The target is a bacteriophage protein from Enterobacterales, or possibly one domain of it. The site is a set of strands bearing hydrophobic side chains among charged ones, together with the N-terminus and a loop near the C-terminus.

Target sequence: MEMIVRKKPAFTELYQTGVLTRIVAVKIADRDGWRLFGFWRDKDIGVYVEAARGGVREWSGLDYLANFCGSCGISRWEVHSKVEQKSPK

Starting nanobody: DVQLVESGGGVVQPGGSLRLSCVASGYTSSIYITGWYRQAPGKEREKVAHIWSDGDTGYADSAKGRFTISRDESKNTVYLQMNSLRPEDTAAYYCRALDLVNIEFYWGQGTLVTVSS

Predicted structure:
């Protein structure tokens, strides 16, 4: 699987074309916050939402992430909140 | 770090079966998707199947109806049961794990499958 990042307009387009089969909010391991992941099954590509300044976009709370999803027309998404810490650091 | 070790490859005749295993060790709780990939000589690597940590699966068209991906959560192991093997299934088979939390992915070393009469 390849991993890519897409800013809001491009991520929204991918969703609206129906190619993203699962939309998952993933808890960040080492701090409070969330990332949003879309699975493009047919191309075997994982898509993270990209921040405006680059890098993977993070939300500090699920209510902010819900507002983002609503603005994209995403009505169904998953929350995966269980995280085990990385090796000691 | 996550380490993936494949096993179960070998030489079989057409119509035979093999079960591949991918054992994950180390920091595995962030692995959300595990997949099997294969690469025949001179060809591009292609996906065979994937499984999510919640058990959801998907298959490439070439694998549907013949191959089954499964997992044993208690053993940190993902399997690929390959039935009705054909010469065109001859390839190196690789396990890949995707850590969605840390945005990392890992490859195993591969296991060779040869299907010949």
């Amino acid at each position: 699987m390849e991993m890519i990042v897409r800013k809001k307009p491009a991520f929204t387009e991918l969703y609206q074309t129906g190619v993203l089969t699962r939309i998952v909010a993933v808890k960040i391991a080492d701090r409070d916050g969330w990332r949003l992941f879309g699975f493009w099954r047919d191309k075997d590509i994982g898509v993270y939402v990209e921040a405006a300044r680059g890098g993977v976009r993070e939300w500090s709370g699920l209510d902010y992430l819900a507002n983002f999803c609503g603005s994209c027309g995403i009505s169904r998404w998953e929350v995966h909140s269980k995280v085990e810490q990385k090796s000691p650091k | 770090d996550v380490q993936l070790v494949e096993s179960g490859g070998g030489v079989v005749q057409p119509g035979g079966s093999l079960r591949l295993s991918c054992v994950a060790s180390g920091y595995t709780s962030s692995i959300y998707i595990t997949g099997w990939y294969r690469q025949a000589p001179g060809k591009e690597r292609e996906k065979v199947a994937h499984i999510w940590s919640d058990g959801d699966t998907g298959y490439a068209d070439s694998a549907k109806g013949r191959f089954t991906i499964s997992r044993d959560e208690s053993k940190n192991t993902v399997y690929l049961q390959m039935n009705s093997l054909r010469p065109e299934d001859t390839a190196a088979y690789y396990c890949r794990a995707l850590d969605l939390v840390n945005i990392e992915f890992y490859w195993g070393q591969g296991t060779l499958v040869t299907v010949s009469s």

Numbering runs sequentially along each chain, without an antibody scheme. All structures and binding effects here are computed, and none has been tested experimentally.

Q: What happens when the nanobody takes W52F and D56G in CDR2, with V101A in CDR3?

A: Predicted affinity decreases sharply, and the mutant cannot be placed reliably. Binder W52 originally covers target R22, V24, F37 and F39, binder D56 forms a salt bridge with target R22, and binder V101 rests on target V26 and A29. Lost surface and charge could both matter.

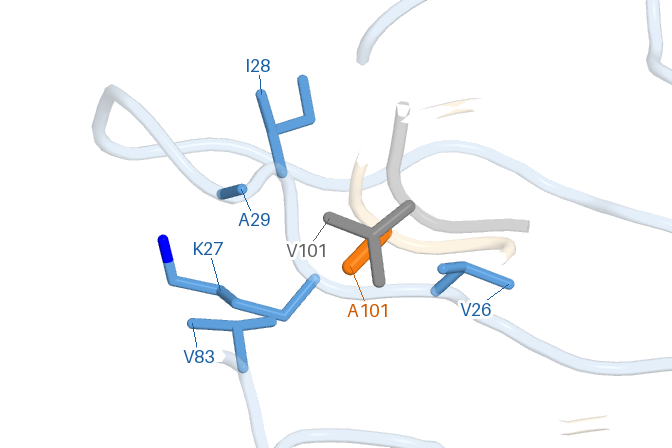
V101A near target V26, A29 and V83, with the old side chain gray, the new one orange and target residues blue. Here and below, any dashes link polar atoms that lie close in one sampled model; the text goes by what most predictions agree on, which may be fewer bonds.

Q: How about S30Q in CDR1 with L98R in CDR3?

A: The pair is computed to be highly unfavorable, with no dependable binding mode. Binder S30 has no lasting contact, whereas L98 lies against target M1 and M3. A charged arginine may suit those methionines poorly, though it is not tested alone.

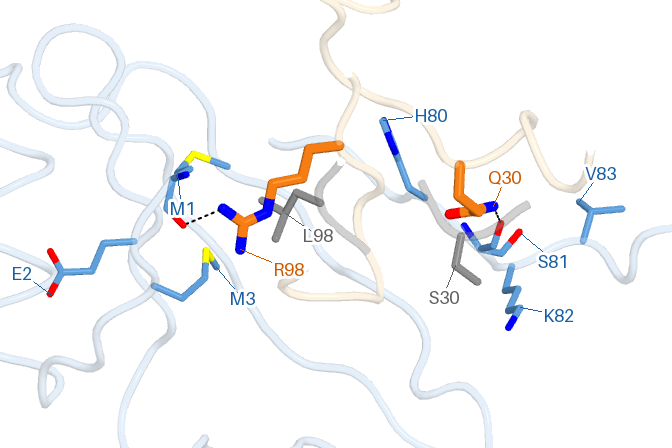
L98R and S30Q, with target M1, M3, H80 and K82.

Q: Suppose two aromatics become charged, through Y27K in CDR1 and W52E?

A: This mutant comes out far behind in the prediction, its placement uncertain. Binder Y27 had leaned on target Q85 and K86. At binder position 52, glutamate might pair with target R22, but seems a poor substitute for a broad ring against valine and phenylalanines.

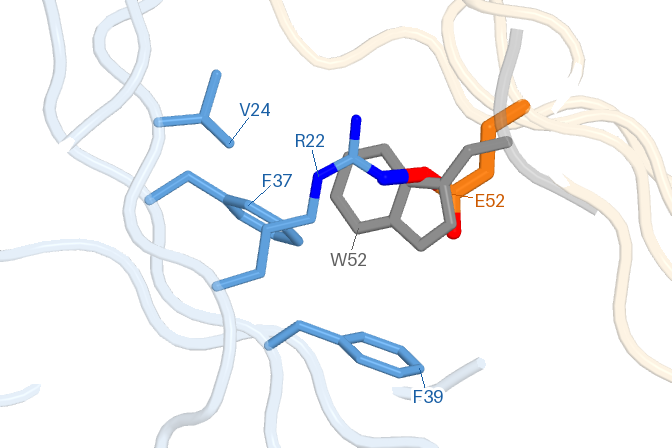
W52E beside target R22, V24, F37 and F39.

Q: What does Y32F in CDR1 do alongside D56G?

A: Predicted affinity decreases, and no clear pose emerges. Binder Y32, which touches target H80, loses only its hydroxyl, while glycine removes a carboxylate that paired with target R22. Either could be responsible.

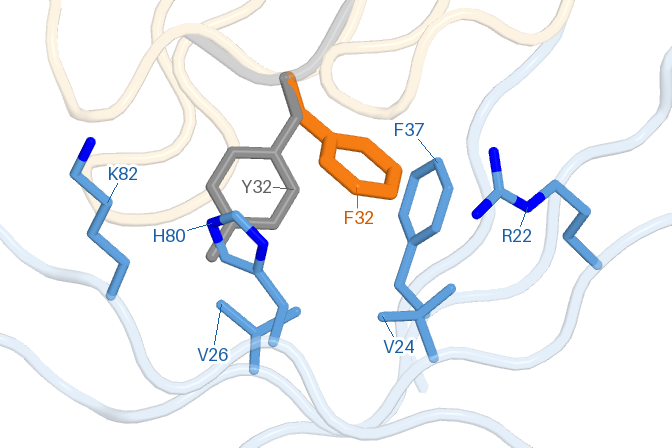
Y32F among target V24, V26, F37 and H80.

Q: And I103L alone, in CDR3?

A: It is computed to be unfavorable, leaving the binding geometry in doubt. Binder I103 fits against target R35, Y48 and V56. Leucine is the same size but branches farther from the backbone, so shape probably matters here.

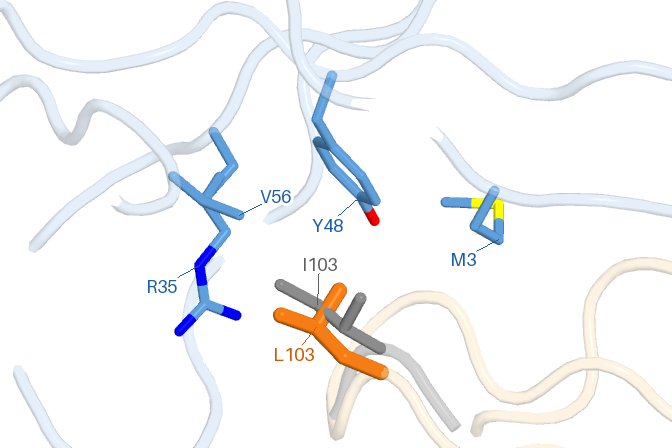
I103L with target M3, R35, Y48 and V56.

Q: What if I103L is joined by L98I and, in CDR1, I33V?

A: The trio falls far behind the starting design in the prediction and finds no convincing pose. Binder I33 had touched target M1, F37 and F39, and binder L98 target M1 and M3. All three positions stay hydrophobic, which suggests that hydrophobicity alone is not enough.

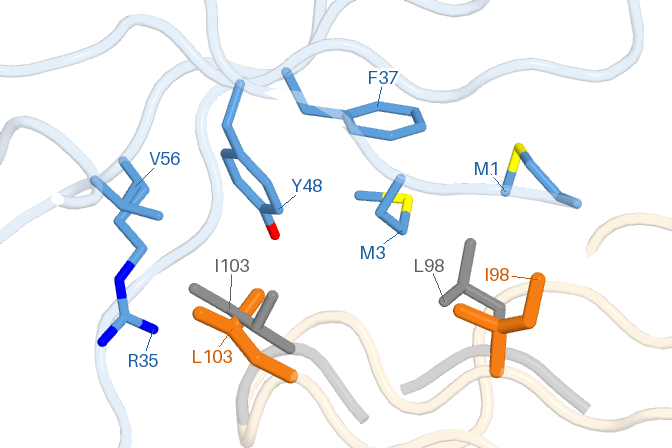
I103L and L98I near target M1, M3, R35 and Y48.

Q: Where does Y32M lead?

A: Predicted affinity increases greatly, making this the best design so far. Methionine lies against target H80 as tyrosine did, while binder L98 loses contact with target M3. A flexible chain may settle more easily than a ring in this setting, but the contacts do not explain the gain.

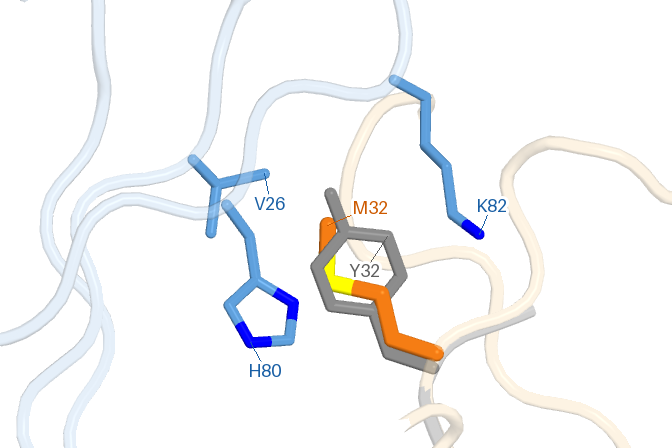
Y32M beside target V26, H80 and K82.

Q: With M32 kept, what comes of W52D and S53N in CDR2?

A: They are computed to be strongly unfavorable, and the complex is poorly defined. Binder S53 had no persistent contact, so suspicion falls on replacing the large tryptophan with a short acid at a mostly hydrophobic patch.

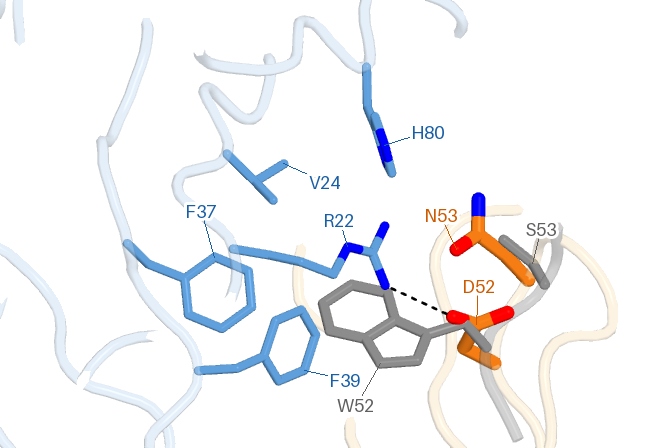
W52D and S53N with target R22, V24, F37 and F39.

Q: How does CDR3 respond to three smaller side chains, L98V, L100A and F105I?

A: The mutant comes out ahead in the prediction, and all three are carried forward. Binder V98 still touches target M1, and binder I105 reaches target M1 as well as M3. Binder A100 keeps the backbone hydrogen bond to target Y48 and meets target V26 in addition to F37.

Elsewhere, binder M32 gains contact with target F37 as binder W52 loses it, and framework Y37 gives up its hydrogen bond to the backbone of target M1. The interface seems to resettle, and no single substitution can take the credit.

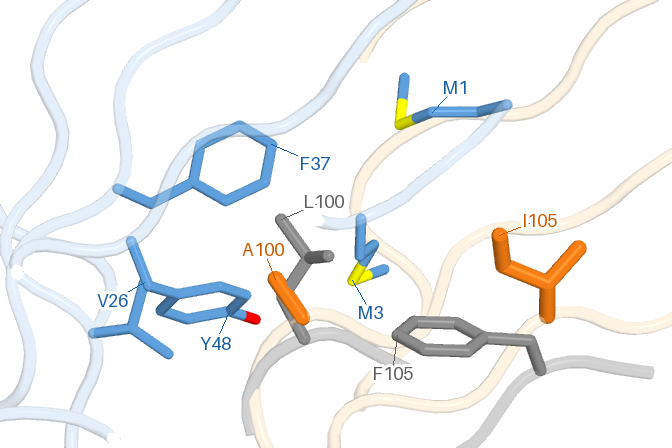
L100A and F105I among target M1, M3, V26, F37 and Y48.

Q: What does one extra carbon do in V101L?

A: Predicted affinity decreases steeply, with no trustworthy pose. Binder V101 sits among target V26, A29 and V83 while its backbone hydrogen-bonds to target R35. Leucine may overfill that space and disturb the bond.

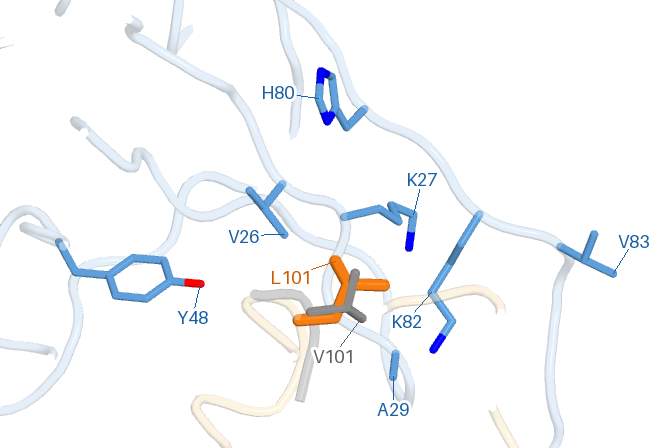
V101L near target V26, A29 and V83.

Q: What about W52Q by itself?

A: It lands far behind in the prediction. Tryptophan touches target R22, V24 and F39, whereas glutamine retains only F39. Binder H50 also leaves target F39 and R41 for D42. This single substitution suggests that the broad ring both covers the patch and positions its neighbors.

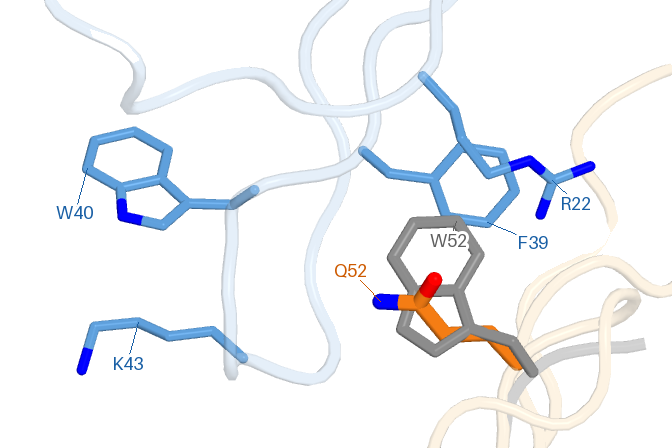
W52Q, with the old binder laid onto the new pose, near target R22, F39, W40 and K43.

Q: How do S29E and M32T fare in CDR1?

A: The combination is computed to be unfavorable. Binder position 29 trades its hydrogen bonds and packing with target E84 for a backbone bond to target K82. The shorter T32 loses target F37 and only grazes H80. New contacts, including a hydrogen bond from binder S30 to target Q85, apparently do not compensate.

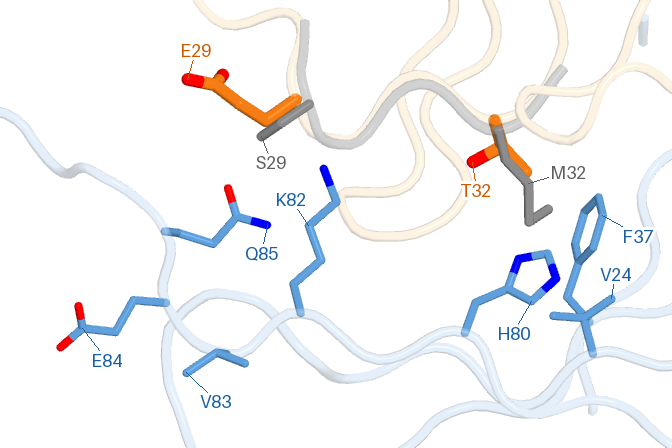
S29E and M32T with target F37, H80, K82 and E84.

Q: What follows from W52E and D54S in CDR2, plus N102L in CDR3?

A: Predicted affinity decreases greatly, and the binder's position is unresolved. Besides the tryptophan, the binder loses D54, which forms a salt bridge with target R22, and N102, which hydrogen-bonds to the backbone of target E84. Any relief of repulsion between binder D54 and target E78 seems insufficient.

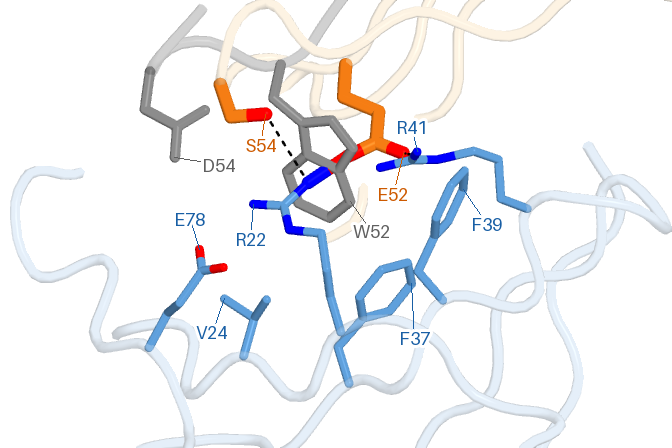
W52E and D54S beside target R22, V24, F39 and E78.

Q: And D54T, N102P and I103V together?

A: These come out far behind in the prediction, without a reliable pose. Threonine lacks the charge that paired with target R22, proline constrains CDR3 and cannot donate a hydrogen bond to target E84, and valine offers less surface to target R35 and Y48. Their effects cannot be separated.

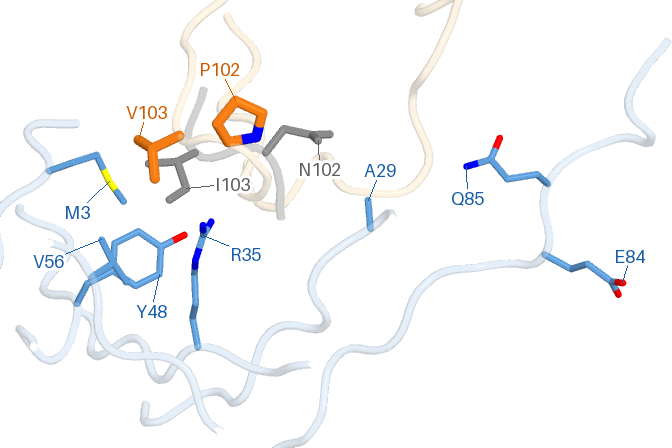
I103V and N102P near target R35, Y48 and E84.

Q: What if M32Y returns tyrosine to CDR1?

A: In this background it is computed to be highly unfavorable. Tyrosine adds a hydrogen bond to target H80 and exchanges target F37 for V26. Binder A100 also loses target F37, binder W52 loses target V24, and binder H50 loses target R41. The lost packing may outweigh the new hydrogen bonding here and at target M1.

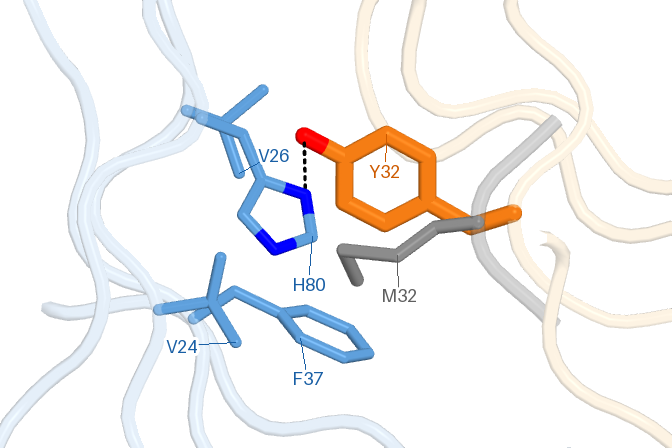
M32Y among target V24, V26, F37 and H80.

Q: How does W52E fare when paired with A100V?

A: A large decrease in predicted affinity follows, and the modeled arrangement is uncertain. Valine adds bulk where binder A100 meets target V26 and F37, but given the result for W52Q, the missing tryptophan is the likelier cause.

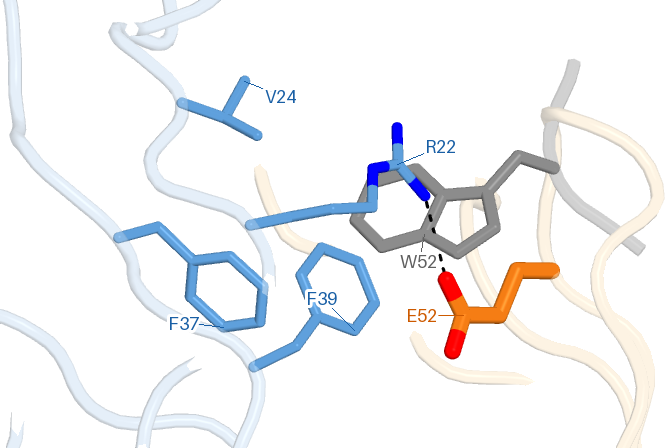
W52E with target R22, V24, F37 and F39.

Q: What of Y27R in CDR1, with R96T and A100Y in CDR3?

A: The prediction puts this mutant far behind. Binder R27 gains a salt bridge to target E84 but loses the hydrogen bond to target S87. Binder T96 gives up both target M1 and a salt bridge to target D44. Binder Y100 leaves target F37, its backbone bond switching from target Y48 to R35, perhaps because the ring displaces the loop.

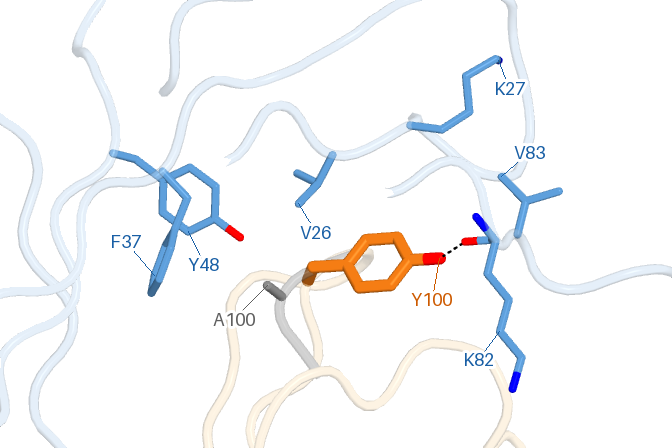
A100Y near target V26, F37 and Y48.

Q: What happens when M32Y comes with A100L?

A: Predicted affinity increases, and both are kept. Binder Y32 now touches target V24 and H80, while binder L100 holds target V26 and F37 and the backbone bond to target Y48. Binder I103 also gains target M3. Since M32Y alone was so unfavorable, tyrosine's effect depends on position 100. Leucine plausibly maintains the contact with target F37 that alanine loses when tyrosine is present.

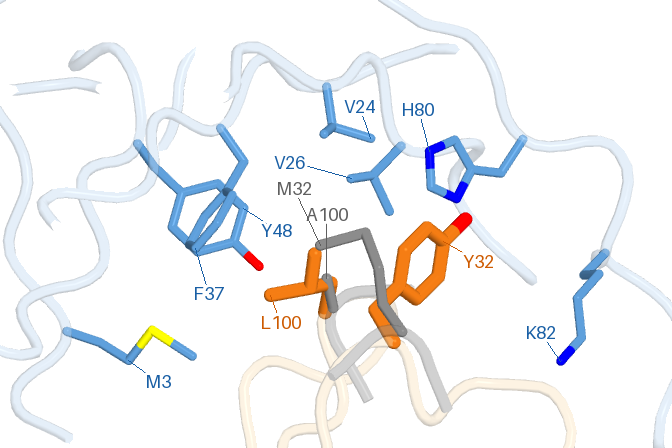
A100L and M32Y with target V24, V26, F37, Y48 and H80.

This mutant is the best design overall. With Y32 and L100 restored, it differs from the start only by L98V and F105I, yet comes out far ahead of it in the prediction, with a confidently modeled interface.

Final sequence: DVQLVESGGGVVQPGGSLRLSCVASGYTSSIYITGWYRQAPGKEREKVAHIWSDGDTGYADSAKGRFTISRDESKNTVYLQMNSLRPEDTAAYYCRAVDLVNIEIYWGQGTLVTVSS

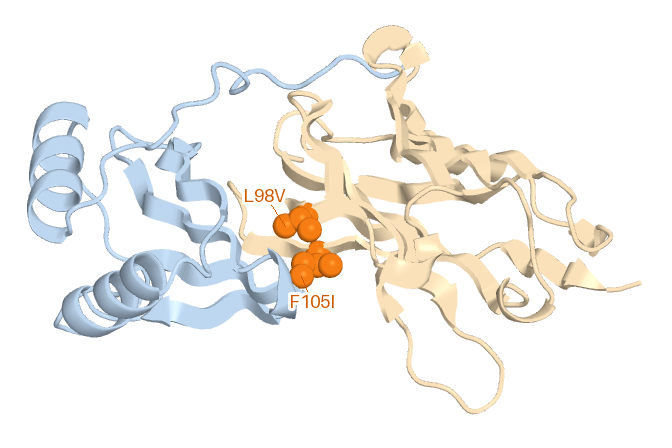
The final complex, with the target pale blue, the binder pale orange and side chains that differ from the start as orange spheres.

For this target, the predictions favor closely fitted hydrophobic side chains bordered by salt bridges. In CDR2, that means tryptophan at 52 over target V24, F37 and F39, with binder D54 and D56 beside target R22. In CDR3, they favor R96 opposite target D44, valine at 101 and isoleucine at 103, with backbone bonds to target Y48 and R35 preserved. Near target M1, the smaller binder residues V98 and I105 are favored as a pair. Binder positions 32 and 100 are best chosen together: methionine at 32 works with alanine or leucine at 100, whereas tyrosine calls for the leucine.

The predictions argue against replacing binder W52, putting leucine at 101 or 103 and, less certainly, placing a charge at 98 or an aromatic ring at 100.